Biochemist: The target is an anti-sigma factor antagonist from Bacteroidota, possibly just one domain, and the binder is an antibody Fv.

Target: MDVEKENFSDVMVLTLVAKDANLSRSDIFKEYVFEEIESGESNIVISFENVEYLDSSFLGALVAILKKLTPIGGKLVLVELNNDIQNLFELTRLDKIFIIRNSVDSAYIEFKK

Starting design: VH: DVQLQESGPSLVKPSQTLSLTCSVTGDLSNIGIWSWIRKFPGNRLEYMGYVFLGEFYKYNPSLKSRISITRDTSKNQYYLDLNSVTTEDTATYYCANRRGKYWGQGTLVTVSA VL: DIVLTQSPATLSVTPGNSVSLSCRASQSVGSRLHWYQQKSHESPRLLIKFMNMRDSGIPSRFSGSGSGTDFTLSINSVETEDFGMYFCQQRNQFPYTFGGGTKLEIK

This is the structural model for those sequences.
């Protein structure tokens, strides 16, 4: 899975370059983010601007990333979810586990509190 | 939906500062990084620069120290200041988000004595 | 700066026929190449992002392909509303740059 990366100070923004966030991409993305965390990144924004569909394997990857960040005091913010994906998070109650914001700038503000 | 509108003078004299405002309305939840782009006579587009949160700036080196892009978060406005203009700065100026999804309608600025 | 060279400069086509517009980068931009349409008196409209992804609401007759340095915008069965300017843009390396454009006009 191709990912656009940009850092703003100590916040890393990852934009997923895929329409489908599914099983074939979930492990590769997770391992990419784990490598970034192990190299020192702890404040991570993931943008779903391009993503139209995601499945349970990708949700599992997101949970794993959150679990890796929690012990080191890191934060994960998800942004730009479309309505279908937002509904999926609500139906699975993952909206209560993840910090979800509408935009990169509102996500950045979350890290400054 | 996000709406962008450029405003400012349509005529500026050489050596003066060109100052433009981009007013943003609508659903601001998908707005993060704001750009100014200009289109010269002859259809050449130039990416002038961007600002994120009023803290992070990148300016096209071709504009050197002449350019400033700023944000007023209280008014949802973004500003372009271009110092020491010449007739070669005559162009249609657009504000847009960095990813190019949302554009203003453009404002023609003529630099003439 | 990464130079984007678009060809041809002008492309004349009869509606219903298919066309391909070329954009070549002076160095690799990966998949970070985007395509815009601009009609007279309008703002640019994003068509294709990240080489091959249609933006929301863009008709399926538009498609993008390529890799690295060589990119193509394809319009299958051109419609009269498709006439205008087409620009490519790279956002792999700042400053971001645009190609010189291709004018698509009626034959």
């Amino acid at each position: 899975m191709d990912v656009e990366k940009e850092n703003f100070s100590d916040v890393m923004v990852l934009t997923l370059v895929a329409k489908d966030a599914n099983l074939s991409r979930s492990d590769i993305f997770k391992e990419y983010v784990f490598e970034e965390i192990e190299s020192g990144e702890s404040n991570i924004v993931i943008s779903f601007e391009n993503v139209e569909y995601l499945d349970s394997s990708f949700l599992g990857a997101l949970v794993a990333i959150l679990k890796k960040l929690t012990p080191i005091g890191g934060k994960l913010v998800l942004v730009e979810l479309n309505n279908d994906i937002q509904n999926l998070f609500e139906l699975t109650r993952l909206d209560k586990i993840f910090i979800i914001r509408n935009s990169v700038d509102s996500a950045y503000i979350e890290f400054k509190k | 939906d996000v709406q962008l509108q450029e405003s400012g003078p349509s005529l500026v004299k050489p050596s003066q500062t060109l100052s433009l405002t981009c007013s943003v309305t609508g659903d601001l939840s998908n707005i993060g990084i704001w750009s100014w782009i200009r289109k010269f006579p002859g259809n050449r587009l130039e990416y002038m620069g961007y600002v994120f949160l009023g803290e992070f700036y990148k300016y096209n080196p071709s504009l050197k120290s002449r350019i400033s892009i700023t944000r007023d978060t209280s008014k949802n406005q973004y500003y372009l200041d271009l110092n020491s203009v010449t007739t070669e700065d005559t162009a249609t100026y657009y504000c847009a988000n960095r990813r190019g999804k949302y554009w203003g309608q453009g404002t023609l600025v003529t630099v003439s004595a | 700066d990464i130079v984007l060279t678009q060809s041809p400069a002008t492309l004349s086509v009869t509606p219903g026929n298919s066309v391909s517009l070329s954009c070549r980068a002076s160095q690799s931009v990966g998949s970070r190449l985007h395509w815009y349409q601009q009609k007279s008196h309008e703002s640019p409209r994003l068509l294709i992002k990240f080489m091959n992804m249609r933006d929301s609401g863009i008709p399926s007759r538009f498609s993008g392909s390529g890799s690295g340095t060589d990119f193509t915008l394809s319009i299958n069965s051109v419609e009269t509303e498709d006439f205008g300017m087409y620009f490519c843009q790279q956002r792999n390396q700042f400053p971001y740059t645009f190609g010189g454009g291709t004018k698509l006009e009626i034959k």

Where is the site?

Structural biologist: It spans strand residues E4, E6, F8 and T15, helical V104, D105 and Y108, and loop residues including D2, V17, E49 and N50. Structures and binding effects alike are computed, not measured. Numbering is sequential along each chain; antibody residues are marked heavy or light, and the rest are the target's.

Biochemist: What does heavy I31V + I33V do?

Structural biologist: In CDR-H1, heavy I31 grazes S103 and D105, while heavy I33 rests against F8. Trimming both is expected to hurt badly. The model cannot place the antibody reliably, leaving the cause unclear, and the start remains the working design.

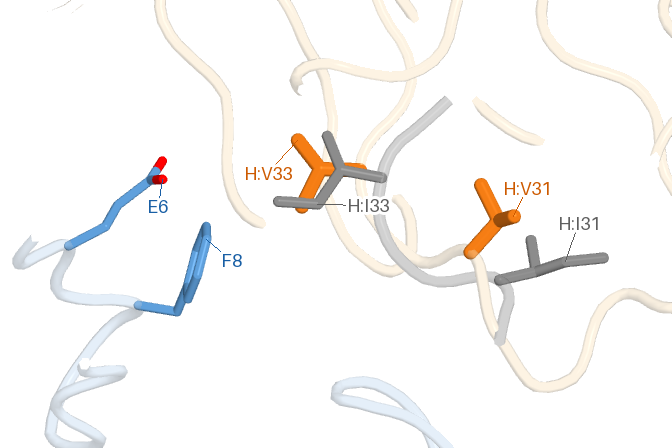
Heavy I31V + I33V near target E6 and F8, with old side chains gray, new ones orange and target residues blue. These views use one predicted model apiece and draw its polar contacts as dashes; only those that persist from model to model count as bonds in the text.

Biochemist: And heavy N30G + R99K with light R32L?

Structural biologist: Heavy N30 hardly reaches the target. Heavy R99, in CDR-H3, hydrogen-bonds to T15 and forms salt bridges with E49 and E80; light R32, in CDR-L1, binds D2 and the V3 backbone. The modelled interaction gets stronger, so all three stay. Lysine preserves the salt bridges, leucine lies against E4, and light R91 and Y96 now engage E4 and E6. The smaller side chains may let these neighbors approach the acidic strand.

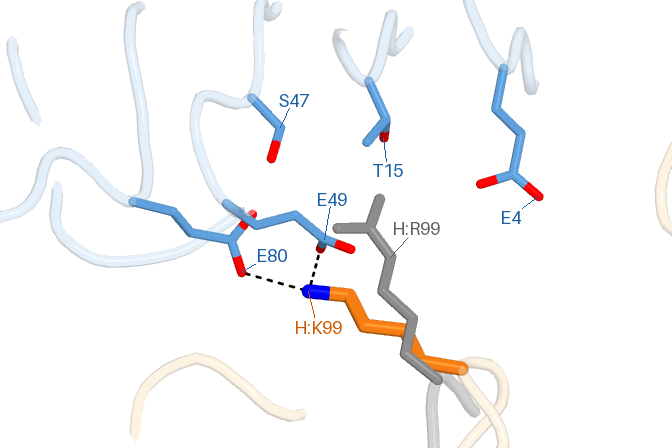
Heavy R99K with target T15, E49 and E80.

Biochemist: Next is heavy Y50M + F56Y, in CDR-H2.

Structural biologist: Heavy Y50 hydrogen-bonds to E6 and touches F8; heavy F56 contacts S9 and Y108. The pair is expected to help and joins the working design. Both new side chains meet F8, and heavy K58 gains a hydrogen bond to the N7 backbone. Fuller coverage of the hydrophobic F8 ring may be the benefit.

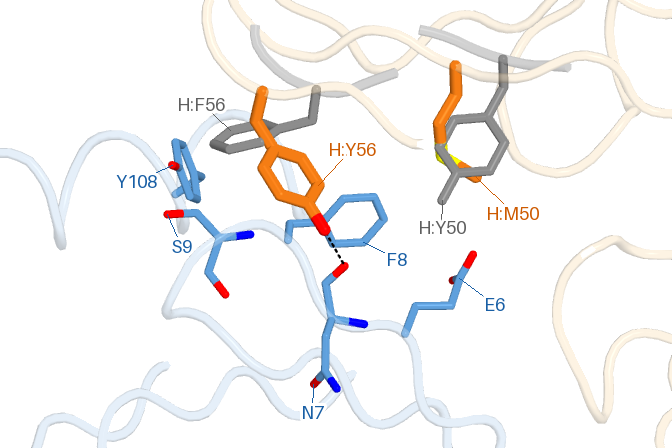
Heavy Y50M + F56Y around target E6, F8, S9 and Y108.

Biochemist: What about light G30A + L32F?

Structural biologist: Light G30 only brushes D2, and light L32 sits against E4. This step weakens the modelled interaction and is dropped. Phenylalanine spreads across D2, V3, E4 and V17, but light R91 loses its packing against E4. The ring may crowd a useful neighbor, so touching more residues need not help.

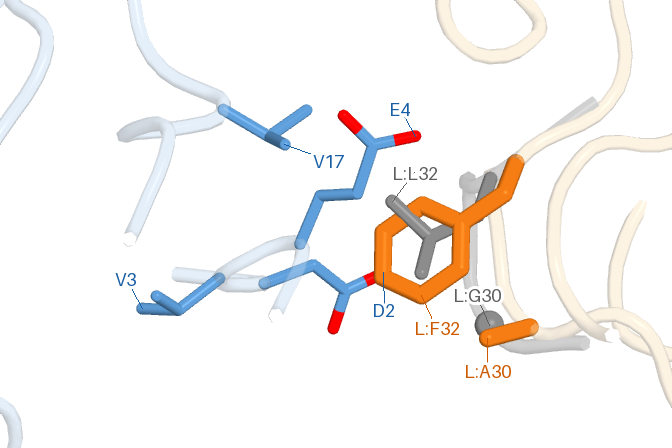
Light G30A + L32F beside target D2, V3, E4 and V17.

Biochemist: Then heavy M50Y + R98H with light G30S?

Structural biologist: Heavy M50 contacts F8, heavy R98 forms a salt bridge with E6, and light G30 still just skims D2. Together they are expected to help, and all three carry forward. Histidine hydrogen-bonds to E6, serine hydrogen-bonds to D2, and the restored tyrosine stays on F8. Short polar groups apparently suit these carboxylates. Since both directions at heavy 50 accompany gains, methionine deserves no particular credit for the earlier one.

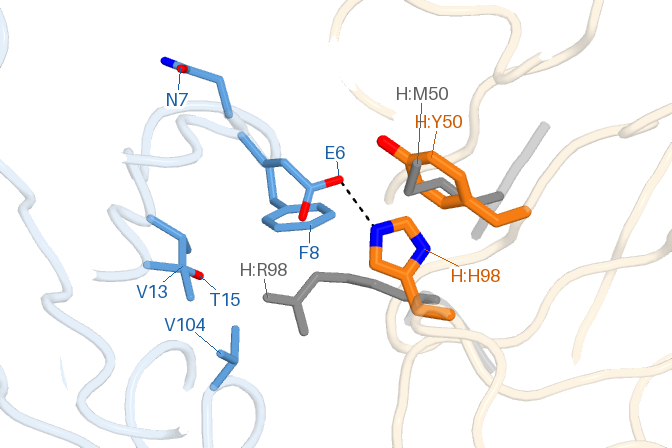
Heavy R98H + M50Y near target E6 and F8.

Biochemist: How does heavy I31Q with light S31F + M53T fare?

Structural biologist: Heavy I31 makes a backbone hydrogen bond to D105, and light S31 bonds to D2. Light M53, in CDR-L2, covers V17, A18 and N50. The modelled interaction gets much weaker. Glutamine scarcely reaches D105, threonine has no stable contact, and phenylalanine touches D2, V3 and V17 while both serine bonds to D2 vanish. Nonpolar contact probably compensates poorly for those bonds.

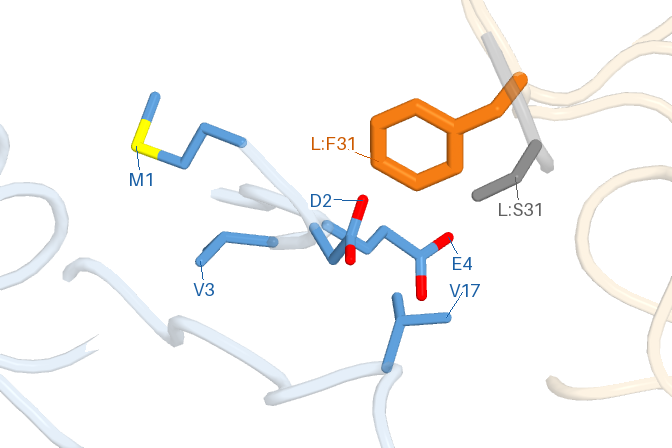
Light S31F beside target D2, V3 and V17.

Biochemist: Suppose we take heavy F52M + H98Y with light M53Y.

Structural biologist: Heavy F52 lies against F8, D105 and Y108, heavy H98 bonds to E6, and light M53 covers the V17 loop. This is expected to hurt severely. No dependable placement emerges, so contacts cannot say which mutation is responsible.

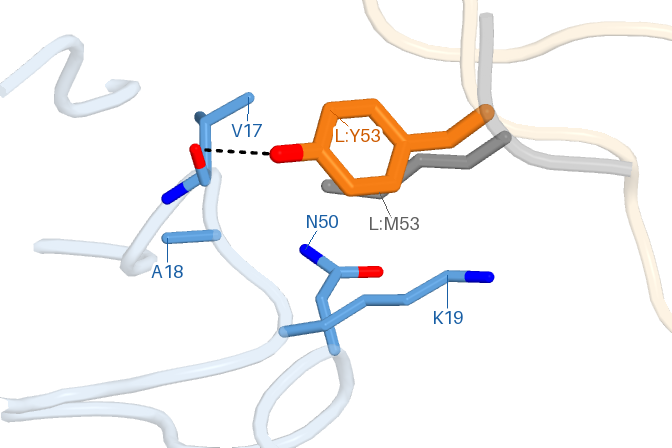
Light M53Y with target V17, A18, K19 and N50.

Biochemist: And heavy G30K with light S31I + F50T?

Structural biologist: Heavy G30 is at the fringe near S103 and D105, light S31 bonds to D2, and light F50 spans E4, V17 and N50. The modelled interaction weakens sharply. Lysine finds no lasting partner, isoleucine touches D2 without bonding, and threonine reaches only V17. A small side chain probably cannot replace the ring's broad surface.

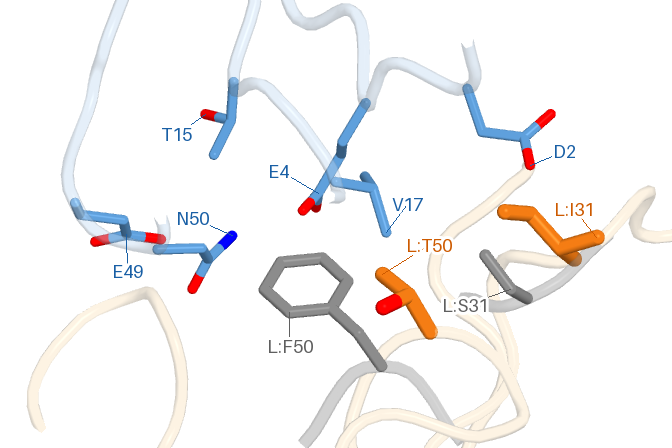
Light F50T + S31I near target D2, E4, V17 and N50.

Biochemist: What happens with heavy H98E and light S31Y + M53E?

Structural biologist: The old residues contact E6, D2 and the V17 loop, respectively. The step is expected to hurt greatly, and the binding arrangement becomes uncertain. Repulsion between added glutamates and this acidic surface is plausible, though no contacts establish it.

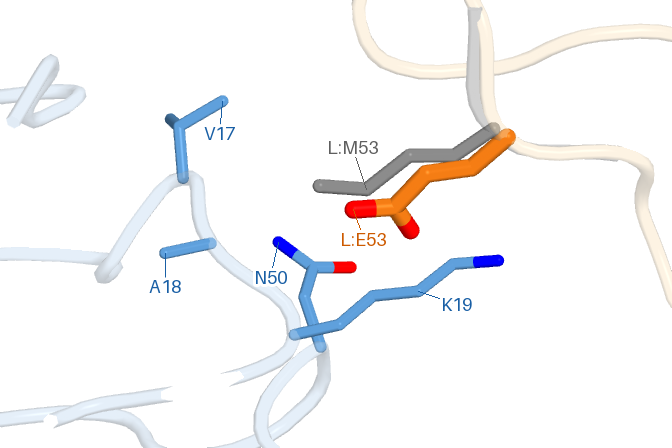
Light M53E, laid onto the working design's pose, beside target V17, A18, K19 and N50.

Biochemist: How about light F50L + M53S?

Structural biologist: These CDR-L2 residues share V17 and N50. Changing both leaves the modelled interaction far weaker, without a trustworthy pose. I infer that this patch needs substantial nonpolar coverage.

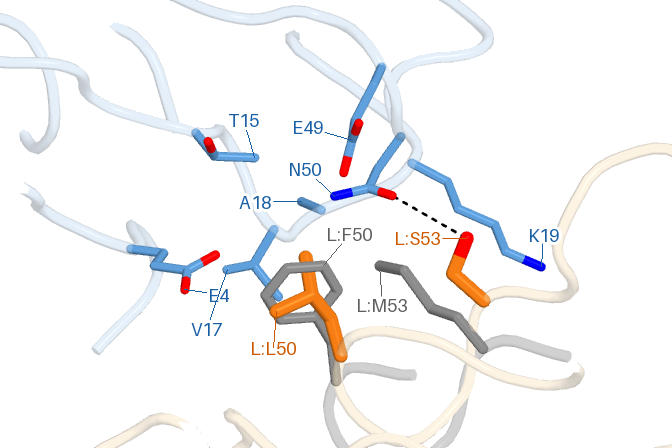
Light F50L + M53S near target E4, V17, A18 and N50.

Biochemist: Now consider heavy G30V + L53P + Y56L.

Structural biologist: Heavy G30 is peripheral, heavy L53 leans on D105 and Y108, and heavy Y56 on F8 and S9. The combination is expected to hurt considerably. Valine makes no consistent contact, proline retains the helix contacts, and leucine trades F8 for Y108. Uncovering F8 may matter, as may proline's constraint on the loop.

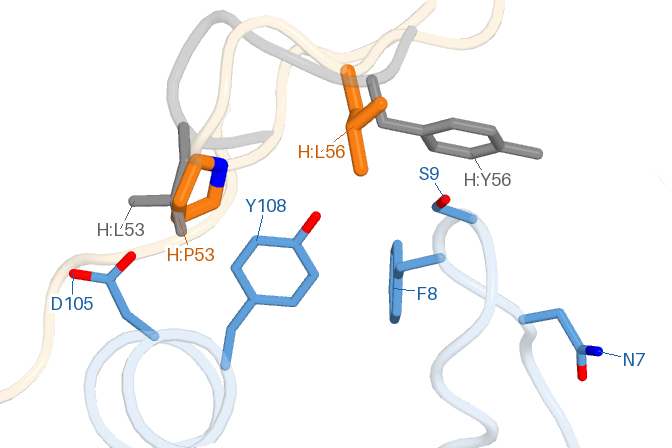
Heavy L53P + Y56L with target F8, S9, D105 and Y108.

Biochemist: What follows from heavy Y50D with light L32I + R91I?

Structural biologist: Heavy Y50 touches F8, light L32 touches E4, and light R91, in CDR-L3, forms salt bridges with E4 and E6. A much weaker modelled interaction results. Light I32 keeps its contact, but light I91 cannot pair with the acids, and aspartate puts negative charge beside E6. The charge mismatch likely outweighs a new salt bridge from heavy K58 to E6.

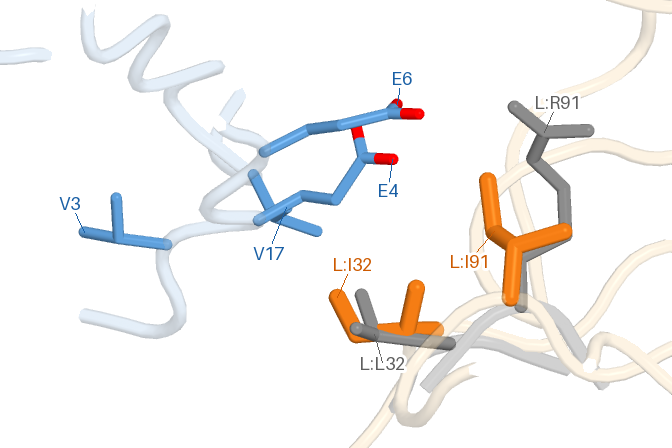
Light L32I + R91I near target E4 and E6.

Biochemist: And heavy F52M with light F50L + R91M?

Structural biologist: Heavy F52 joins F8 to the helix, light F50 covers E4, V17 and N50, and light R91 pairs with E4 and E6. Replacing them is expected to hurt a great deal. Heavy M52 keeps the same partners, but light L50 loses N50, light M91 disengages, and the serine bonds to D2 disappear. That points toward the light chain without clearing the heavy mutation.

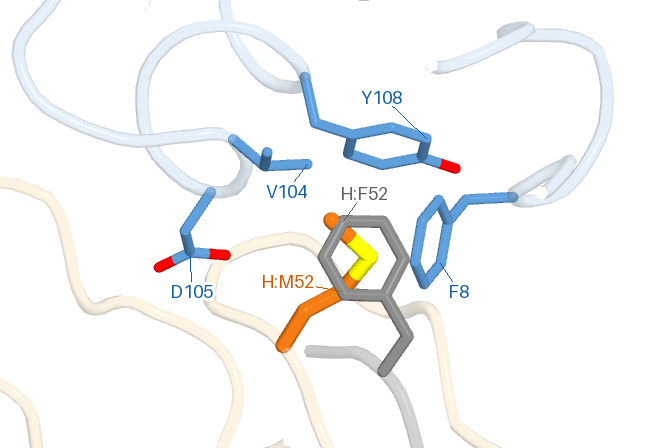
Heavy F52M with target F8, V104, D105 and Y108.

Biochemist: What does heavy F52Y + Y56H do?

Structural biologist: Both old rings contact F8; heavy F52 also meets D105 and Y108, and heavy Y56 meets S9. The modelled interaction gets weaker. Heavy Y52 swaps D105 for V104, while histidine hydrogen-bonds to Y108 but leaves F8. Heavy L53 also loses D105. The new bond apparently does not repay the lost packing.

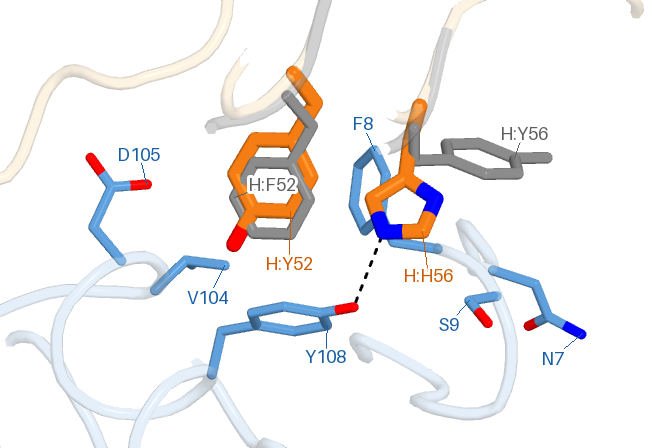
Heavy F52Y + Y56H around target F8, V104, D105 and Y108.

Biochemist: How about heavy I33V + K99R with light L32N?

Structural biologist: Heavy I33 rests on F8, heavy K99 now pairs with E4 and E49, and light L32 lies against E4. This is expected to hurt markedly. The antibody shifts: valine keeps F8, arginine returns to T15, E49 and E80, and asparagine barely meets E4. Heavy Y56 leaves F8 and light S30 leaves D2, suggesting that the shift disturbs both chains' fit.

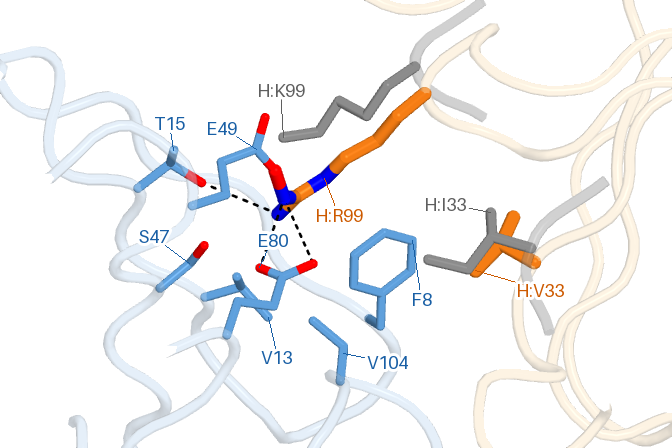
Heavy K99R + I33V with target F8, T15, E49 and E80.

Biochemist: Which design comes out best?

Structural biologist: The working design, carrying heavy N30G + F56Y + R98H + R99K and light G30S + R32L. Its modelled interaction is far stronger than the start's, and its interface is confidently predicted.

Final design: VH: DVQLQESGPSLVKPSQTLSLTCSVTGDLSGIGIWSWIRKFPGNRLEYMGYVFLGEYYKYNPSLKSRISITRDTSKNQYYLDLNSVTTEDTATYYCANHKGKYWGQGTLVTVSA VL: DIVLTQSPATLSVTPGNSVSLSCRASQSVSSLLHWYQQKSHESPRLLIKFMNMRDSGIPSRFSGSGSGTDFTLSINSVETEDFGMYFCQQRNQFPYTFGGGTKLEIK

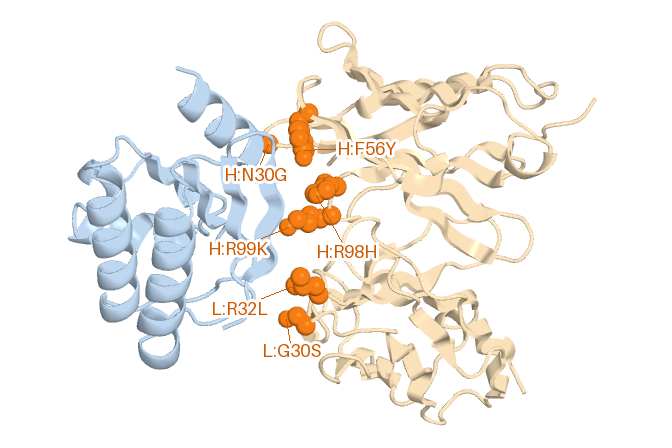
The final complex, target pale blue and binder pale orange, with side chains that differ from the start as orange spheres.

Biochemist: So what does this target want?

Structural biologist: The predictions favor hydrophobic and aromatic coverage of F8 and the neighboring helix by heavy I33, Y50, F52, L53 and Y56, and of the V17 loop by light F50 and M53. For the acids, they favor positive charge at light R91 and heavy K99, hydrogen bonds to E6 from heavy H98 and light Y96, and serines at light 30 and 31 for D2. Leucine suits light 32, against E4.

Mutations always come in groups here, so individual preferences are inferences. The predictions argue against adding acids near E6, removing light R91's charge, putting bulky residues at light 31, shrinking the CDR-L2 pair or uncovering F8.